Target, a MarR family transcriptional regulator from Halomonas: MSHDLTSHQWELLAGVLQHGGVLAAPFGHLGVDSLLAGVLSDIDALEERGLIAVERSGDGDEPARLTLTEAGYAALGMA

Starting antibody Fv, numbered sequentially along each chain: VH: DVQLVESGGGLVQPGGSRKLSCSASGFLIRDDDMHWVRQAPEKGLEWVAYIRPGRGRKYYADTVKGRFTISRDDPKNTLFLQMTSLRSEDTAMYYCVRLDDDDDGSLTAFWGQGTTLTVSS VL: DIVMTQATSSVPVTPGESVSISCRSSKSLQTNSGNSLLYWFLQRPGQSPQLLIYRASNRFSGVPDRFSGSGSGTAFTLTISRLEAEDVGVYYCMQNLELPFTFGAGTKLELK

Modelled complex:
Amino acid sequence: MSHDLTSHQWELLAGVLQHGGVLAAPFGHLGVDSLLAGVLSDIDALEERGLIAVERSGDGDEPARLTLTEAGYAALGMA
Amino acid sequence: DVQLVESGGGLVQPGGSRKLSCSASGFLIRDDDMHWVRQAPEKGLEWVAYIRPGRGRKYYADTVKGRFTISRDDPKNTLFLQMTSLRSEDTAMYYCVRLDDDDDGSLTAFWGQGTTLTVSS
Amino acid sequence: DIVMTQATSSVPVTPGESVSISCRSSKSLQTNSGNSLLYWFLQRPGQSPQLLIYRASNRFSGVPDRFSGSGSGTAFTLTISRLEAEDVGVYYCMQNLELPFTFGAGTKLELK
Repeated sequence: MSHDLTSHQWELLAGVLQHGGVLAAPFGHLGVDSLLAGVLSDIDALEERGLIAVERSGDGDEPARLTLTEAGYAALGMA
Repeated sequence: DVQLVESGGGLVQPGGSRKLSCSASGFLIRDDDMHWVRQAPEKGLEWVAYIRPGRGRKYYADTVKGRFTISRDDPKNTLFLQMTSLRSEDTAMYYCVRLDDDDDGSLTAFWGQGTTLTVSS
Repeated sequence: DIVMTQATSSVPVTPGESVSISCRSSKSLQTNSGNSLLYWFLQRPGQSPQLLIYRASNRFSGVPDRFSGSGSGTAFTLTISRLEAEDVGVYYCMQNLELPFTFGAGTKLELK
């Protein structure tokens, strides 16, 4: 399997689909019951695998918008 | 013993530059989220910046974006804050903070003792 | 930015009494799992802050059971029962739901 995602990562990916393939900030409420760092880690993991594209705002690395890629739709069985 | 020791503060003129350091001992920072938090004299706490492990993605408070750069040197077990275009509002005690998120969902926070930056003409 | 409000800046206290400190957020701090990402820190005079309570109601290891946190969503309370002299200092709430992370302005407990 080319997509060994955790359950939380699958939920985040599916959450983007549930919003029509594009999900805007904020993202913290989507995380597990720990630091925002967990959500940021999951976003990085999905981006690294090419399952989402991440638009980042301003001069920093803060994610502003998540967009499903073709690979992201395929991983969810929608391609 | 876990210890975080900040250094590099002191007196700086407005418009000047300064680089703060935070040396860690008793643990390796390479796997940790590391933060800078500041406290102006007689004031409350303000989060400044955060750097993740690995890729080292960086996040900043709006008050410092474009002027401050957080960085890490994992082999030296050291966190940095490069500050430029300093203003009197940047006068504060600067704390290095390690935040850990345990497997059981608990949180641990370790704070250094701080280093004081004074921006004054 | 999520604004954290501690309406009371200072509370004079006497050892042995119970005292409550309030914190409100401009936005719900609740995750989809139902927990609120609200944290309480104590800064004793001349010291760095230390964690007391995480996720609104959980005591950090080594924190005495006279400290308790309650509330959810946008309204939170830290309660100190049978206050001791060493509990004086400034209490800060903090949210860890969204960047930038933000603190309340602090509530100072000081001996009468």

All structures and binding effects described here are computed predictions, not measurements.

## Step 1: light L99

Q: Is the light L99→D variant predicted to bind worse than the starting design?

A: Yes, worse. In CDR-L3, the leucine rests against target L36 and E62; with aspartate, the binder cannot be placed reliably. A negative charge probably suits neither the hydrophobic neighbour nor the acidic one. The starting design remains the current lead.

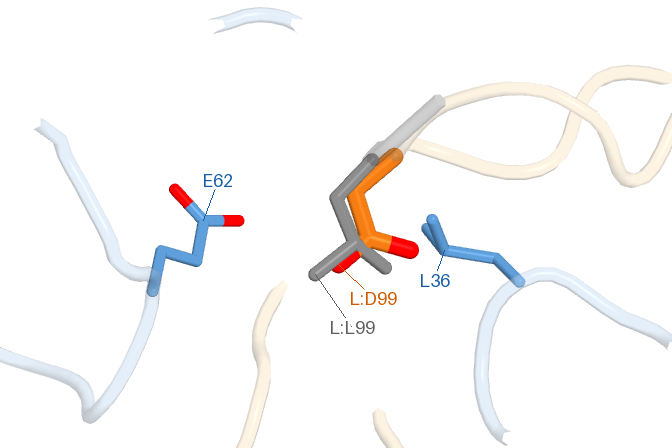
Light L99→D, with the old side chain gray, the new one orange, and target L36 and E62 blue. Each close-up shows one of several predicted models, with close polar atoms joined by dashes; the discussion ignores those that don't recur across predictions.

## Step 2: heavy R57

Q: Would heavy R57→Q bind any differently from the current lead?

A: No, predicted binding is essentially the same. This CDR-H2 arginine forms salt bridges with target D44, E47 and D61, but lies near the positive target R56. Glutamine hydrogen-bonds to D44 and touches D61, while heavy R55 picks up a bridge to D44, perhaps compensating. The change is not kept.

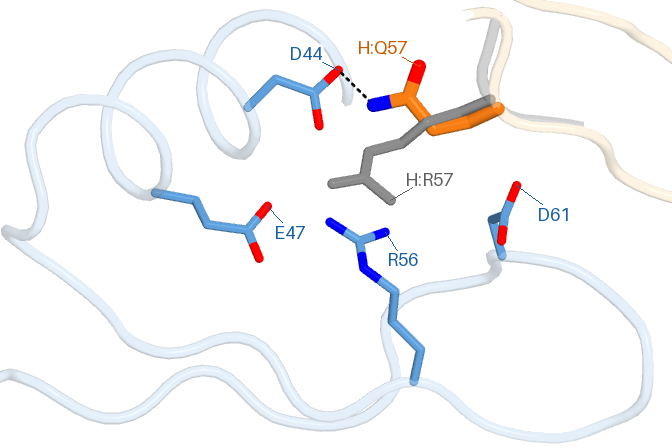
Heavy R57→Q with target D44, E47, R56 and D61.

## Step 3: heavy Y50 and G56

Q: Would you expect heavy Y50→G with heavy G56→N to help engage the target?

A: Yes, the pair is predicted to help. Removing the CDR-H2 tyrosine gives up contact with target A37 and L40, while heavy 56 only grazes target D61 either way. Heavy D33 and R52 now meet target L36, and heavy R55 replaces R52 in bridging to target D44. Losing the ring may let the loops settle around L36, though neither change is tested alone. Both enter the current lead.

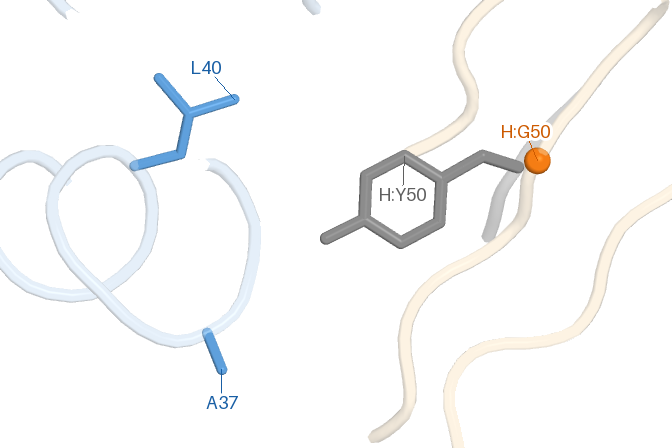
Heavy Y50→G with target A37 and L40.

## Step 4: light T31 and S33

Q: Is the variant with light T31→S and light S33→N worse at binding than the current lead?

A: Yes, it is modelled as far worse. In CDR-L1, T31 hydrogen-bonds to the backbone of target G31 and V32, and S33 to that of V32. Afterwards, serine 31 bonds only to V32, and asparagine 33 merely touches it. The original pair seems better shaped for this target loop, and stays.

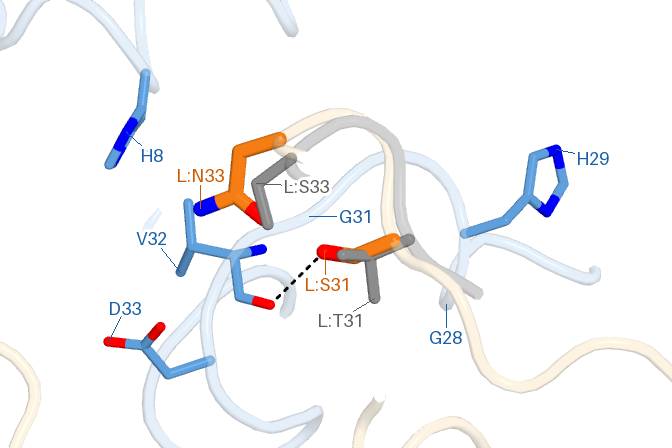
Light T31→S and S33→N with target H29, G31, V32 and D33.

## Step 5: heavy R57 and light S33

Q: Would heavy R57→K with light S33→N alter binding?

A: Yes, predicted binding is far weaker. The arginine bridges to target D44, E47 and D61, and the serine bonds to the target V32 backbone; the variant yields no trustworthy arrangement to compare. Since glutamine was tolerated at heavy 57 in the starting design, suspicion falls on light S33→N, shared with step 4, but lysine is not cleared. Both are dropped.

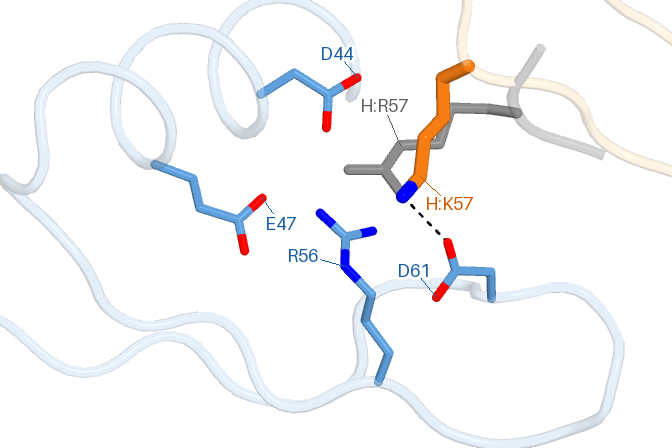
Heavy R57→K with target D44, E47, R56 and D61.

## Step 6: light R55

Q: Would you expect light R55→H to help engagement?

A: No, it is predicted to hinder it. The CDR-L2 arginine makes a salt bridge with target D33. Histidine, shorter and mostly neutral, still touches D33 but loses the bridge, and heavy D101 loses its backbone hydrogen bond with target S34. Charge pairing probably matters here, and arginine stays.

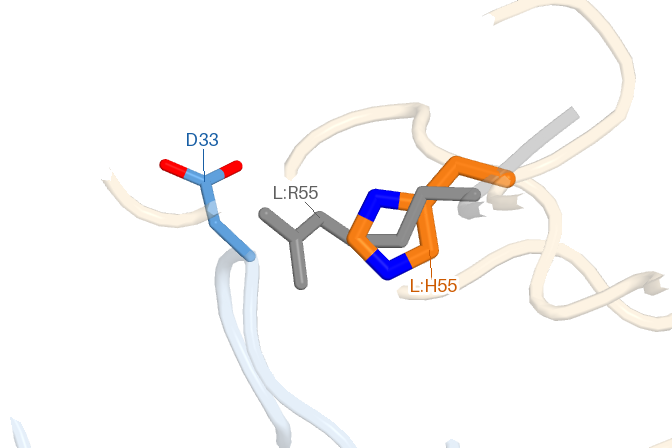
Light R55→H with target D33.

## Step 7: heavy D103

Q: Is heavy D103→R worse at binding than the current lead?

A: Yes, it is computed to be worse. The CDR-H3 aspartate sits near target D33, a like charge. Arginine instead reaches target H8 and G38 and bridges to target D42. However, hydrogen bonds from heavy D101 to target S34 and light N35 to target V32 disappear. The new contacts may cost the binder its fit on that loop. Aspartate stays.

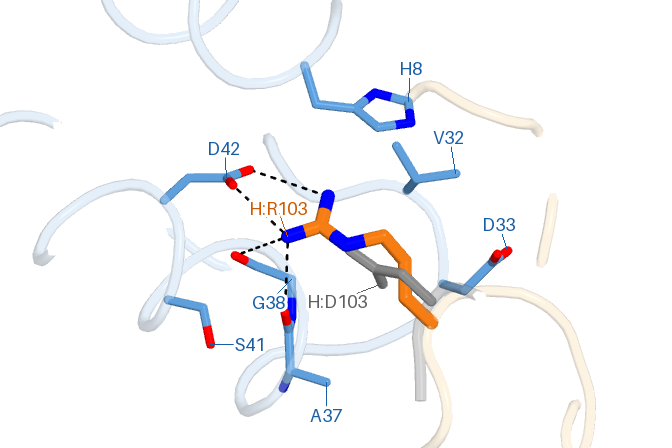
Heavy D103→R with target H8, D33, G38 and D42.

## Step 8: light T31

Q: Would light T31→N bind any differently from the current lead?

A: Yes, more weakly in the prediction. Asparagine keeps the hydrogen bond to the target G31 backbone and adds contact with target H29, but loses the bond to target V32. Heavy D33 and R52 also leave target L36. Threonine is retained; its advantage may be reaching both backbone sites at once.

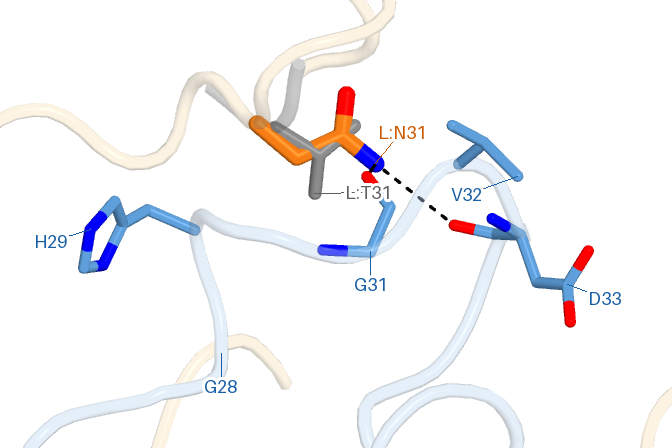
Light T31→N with target H29, G31 and V32.

## Step 9: light R55 and L99

Q: Should light R55→G with light L99→N help engage the target?

A: No, the pair is expected to hinder engagement greatly. Glycine abandons the salt bridge with target D33. At light 99, leucine's packing against target L35 and E62 gives way to contact with target L36 and a hydrogen bond to E62. Steps 1 and 6 suggest that both positions are sensitive, but their shares cannot be separated. Neither change is kept.

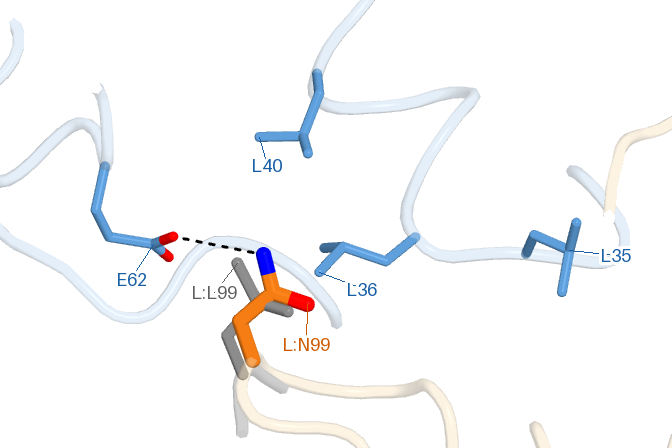
Light L99→N with target L35, L36, L40 and E62.

## Step 10: heavy R55

Q: Is heavy R55→G worse at binding than the current lead?

A: No, it is predicted to be better. This CDR-H2 arginine bridges to target D44 and E48, whereas glycine makes no lasting contact, so the contacts do not explain the gain. Glycine may let the loop turn more easily. The change joins the current lead.

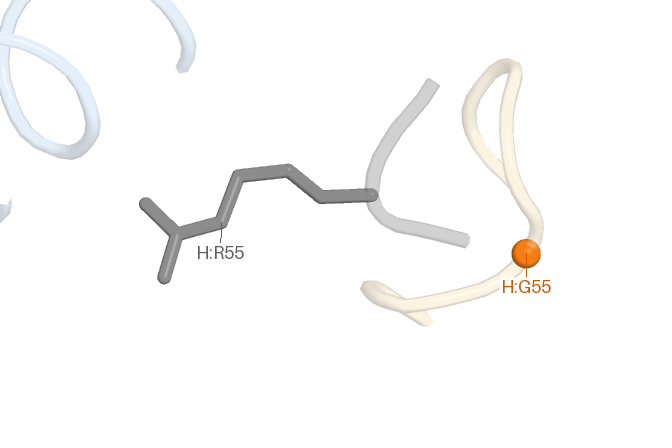
Heavy R55→G, with the old binder laid onto the new pose and no target residue near enough to draw.

## Step 11: heavy G105 and light F101

Q: Would heavy G105→V with light F101→Y alter binding?

A: Yes, modelled binding is much weaker. The CDR-H3 glycine makes a backbone hydrogen bond to target D33, and the CDR-L3 phenylalanine lies against target L35 and L36. The variant has no dependable pose. Valine could crowd the loop, or tyrosine's hydroxyl could sit poorly among the leucines. Both are discarded.

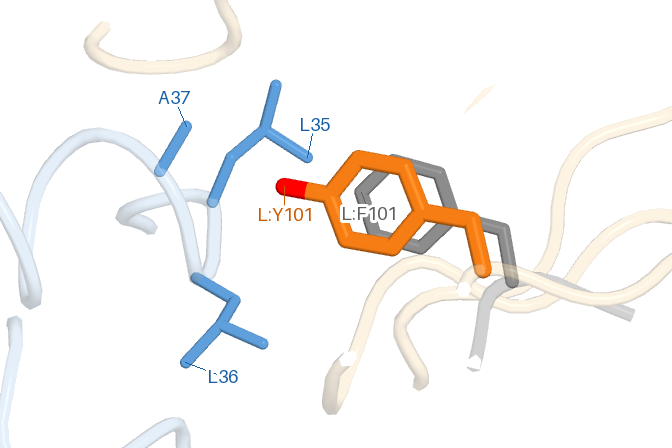
Light F101→Y with target L35, L36 and A37.

## Step 12: heavy R52

Q: Would you expect heavy R52→V to help engagement?

A: No, it is predicted to hinder it severely. This CDR-H2 arginine leans on target L36 without forming a salt bridge to the target. With valine, the binder's position becomes uncertain. Although hydrophobic, valine may be too short to replace arginine's long side chain, which stays.

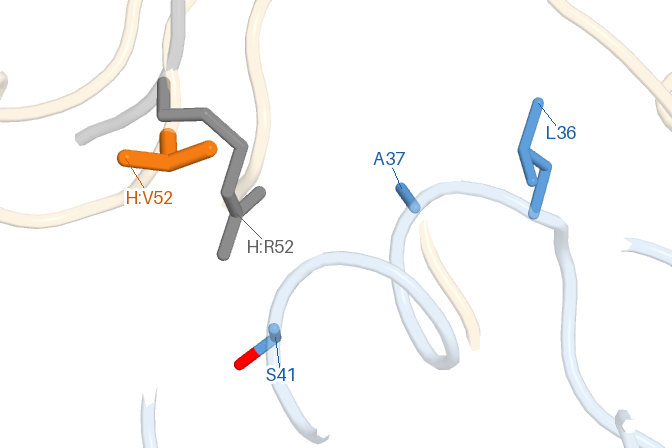
Heavy R52→V with target L36, A37 and S41.

## Step 13: light E98

Q: Is light E98→F worse at binding than the current lead?

A: Yes, far worse by prediction. Glutamate and phenylalanine both touch target P26 from CDR-L3, and the small shifts elsewhere do not explain the drop. Perhaps this site is too exposed to water for an aromatic ring. Glutamate is retained.

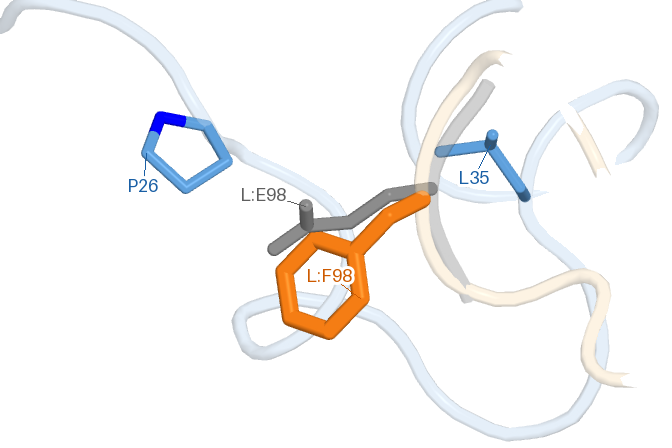
Light E98→F with target P26 and L35.

## Step 14: light L97

Q: Would light L97→N bind any differently from the current lead?

A: Yes, it is computed to bind much more weakly. Both residues contact target G28, so the contacts offer little explanation. Leucine may cover the glycine better than a polar amide does, or help shape CDR-L3. The change is set aside.

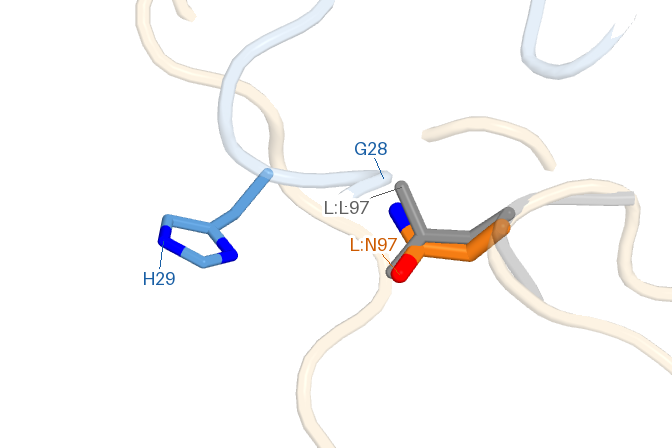
Light L97→N with target G28 and H29.

## Step 15: heavy D104 and light L37

Q: Should heavy D104→E with light L37→F help engage the target?

A: No, predicted engagement suffers greatly. In CDR-H3, aspartate only brushes target D33, and glutamate makes no stable contact. In CDR-L1, phenylalanine meets target D33 and S34 as leucine does. Elsewhere, heavy R57 loses its bridge to target D61, and heavy D101 its packing against S34. The larger ring may shift the binder, but either change could be responsible. Neither is kept.

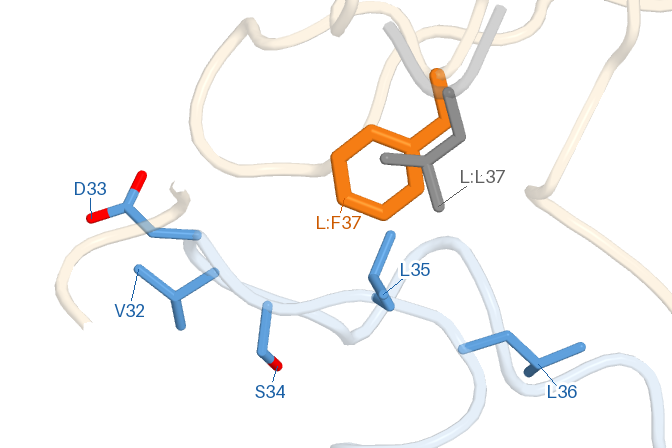
Light L37→F with target D33, S34 and their neighbours.

## The resulting design

The best design carries heavy Y50→G, R55→G and G56→N. It is predicted to bind far better than the start, with moderate confidence in the modelled interface.

Its sequence: VH: DVQLVESGGGLVQPGGSRKLSCSASGFLIRDDDMHWVRQAPEKGLEWVAGIRPGGNRKYYADTVKGRFTISRDDPKNTLFLQMTSLRSEDTAMYYCVRLDDDDDGSLTAFWGQGTTLTVSS VL: DIVMTQATSSVPVTPGESVSISCRSSKSLQTNSGNSLLYWFLQRPGQSPQLLIYRASNRFSGVPDRFSGSGSGTAFTLTISRLEAEDVGVYYCMQNLELPFTFGAGTKLELK

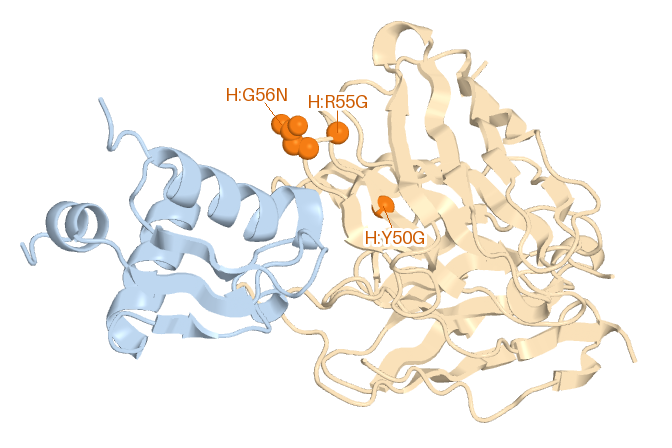
The whole final complex, with the target pale blue, the binder pale orange, and side chains that differ from the start as orange spheres.

## What this target wants

The predictions favor a close polar fit along target G31 to S34: small hydroxyl side chains at light T31 and S33 for the backbone, and positive light R55 for target D33. Heavy D101, D103 and G105 add hydrogen bonds to the same loop.

Around target L35 and L36, they favor nonpolar light L99 and F101 and the long heavy R52, with heavy Y59 also packing there. Nearby, light L97 and E98 are preferred at target G28 and P26. Heavy R57 pairs with the acidic target D44, E47 and D61, although glutamine serves about as well in the starting design.

In CDR-H2, they favor glycine at heavy 55, and glycine at heavy 50 together with asparagine at 56. They disfavor polar replacements for the CDR-L3 leucines, an aromatic ring at light 98, and losing the charge at light 55. Salt bridges alone are a poor guide: predicted binding falls when heavy 103 gains one and rises when heavy 55 gives up its own.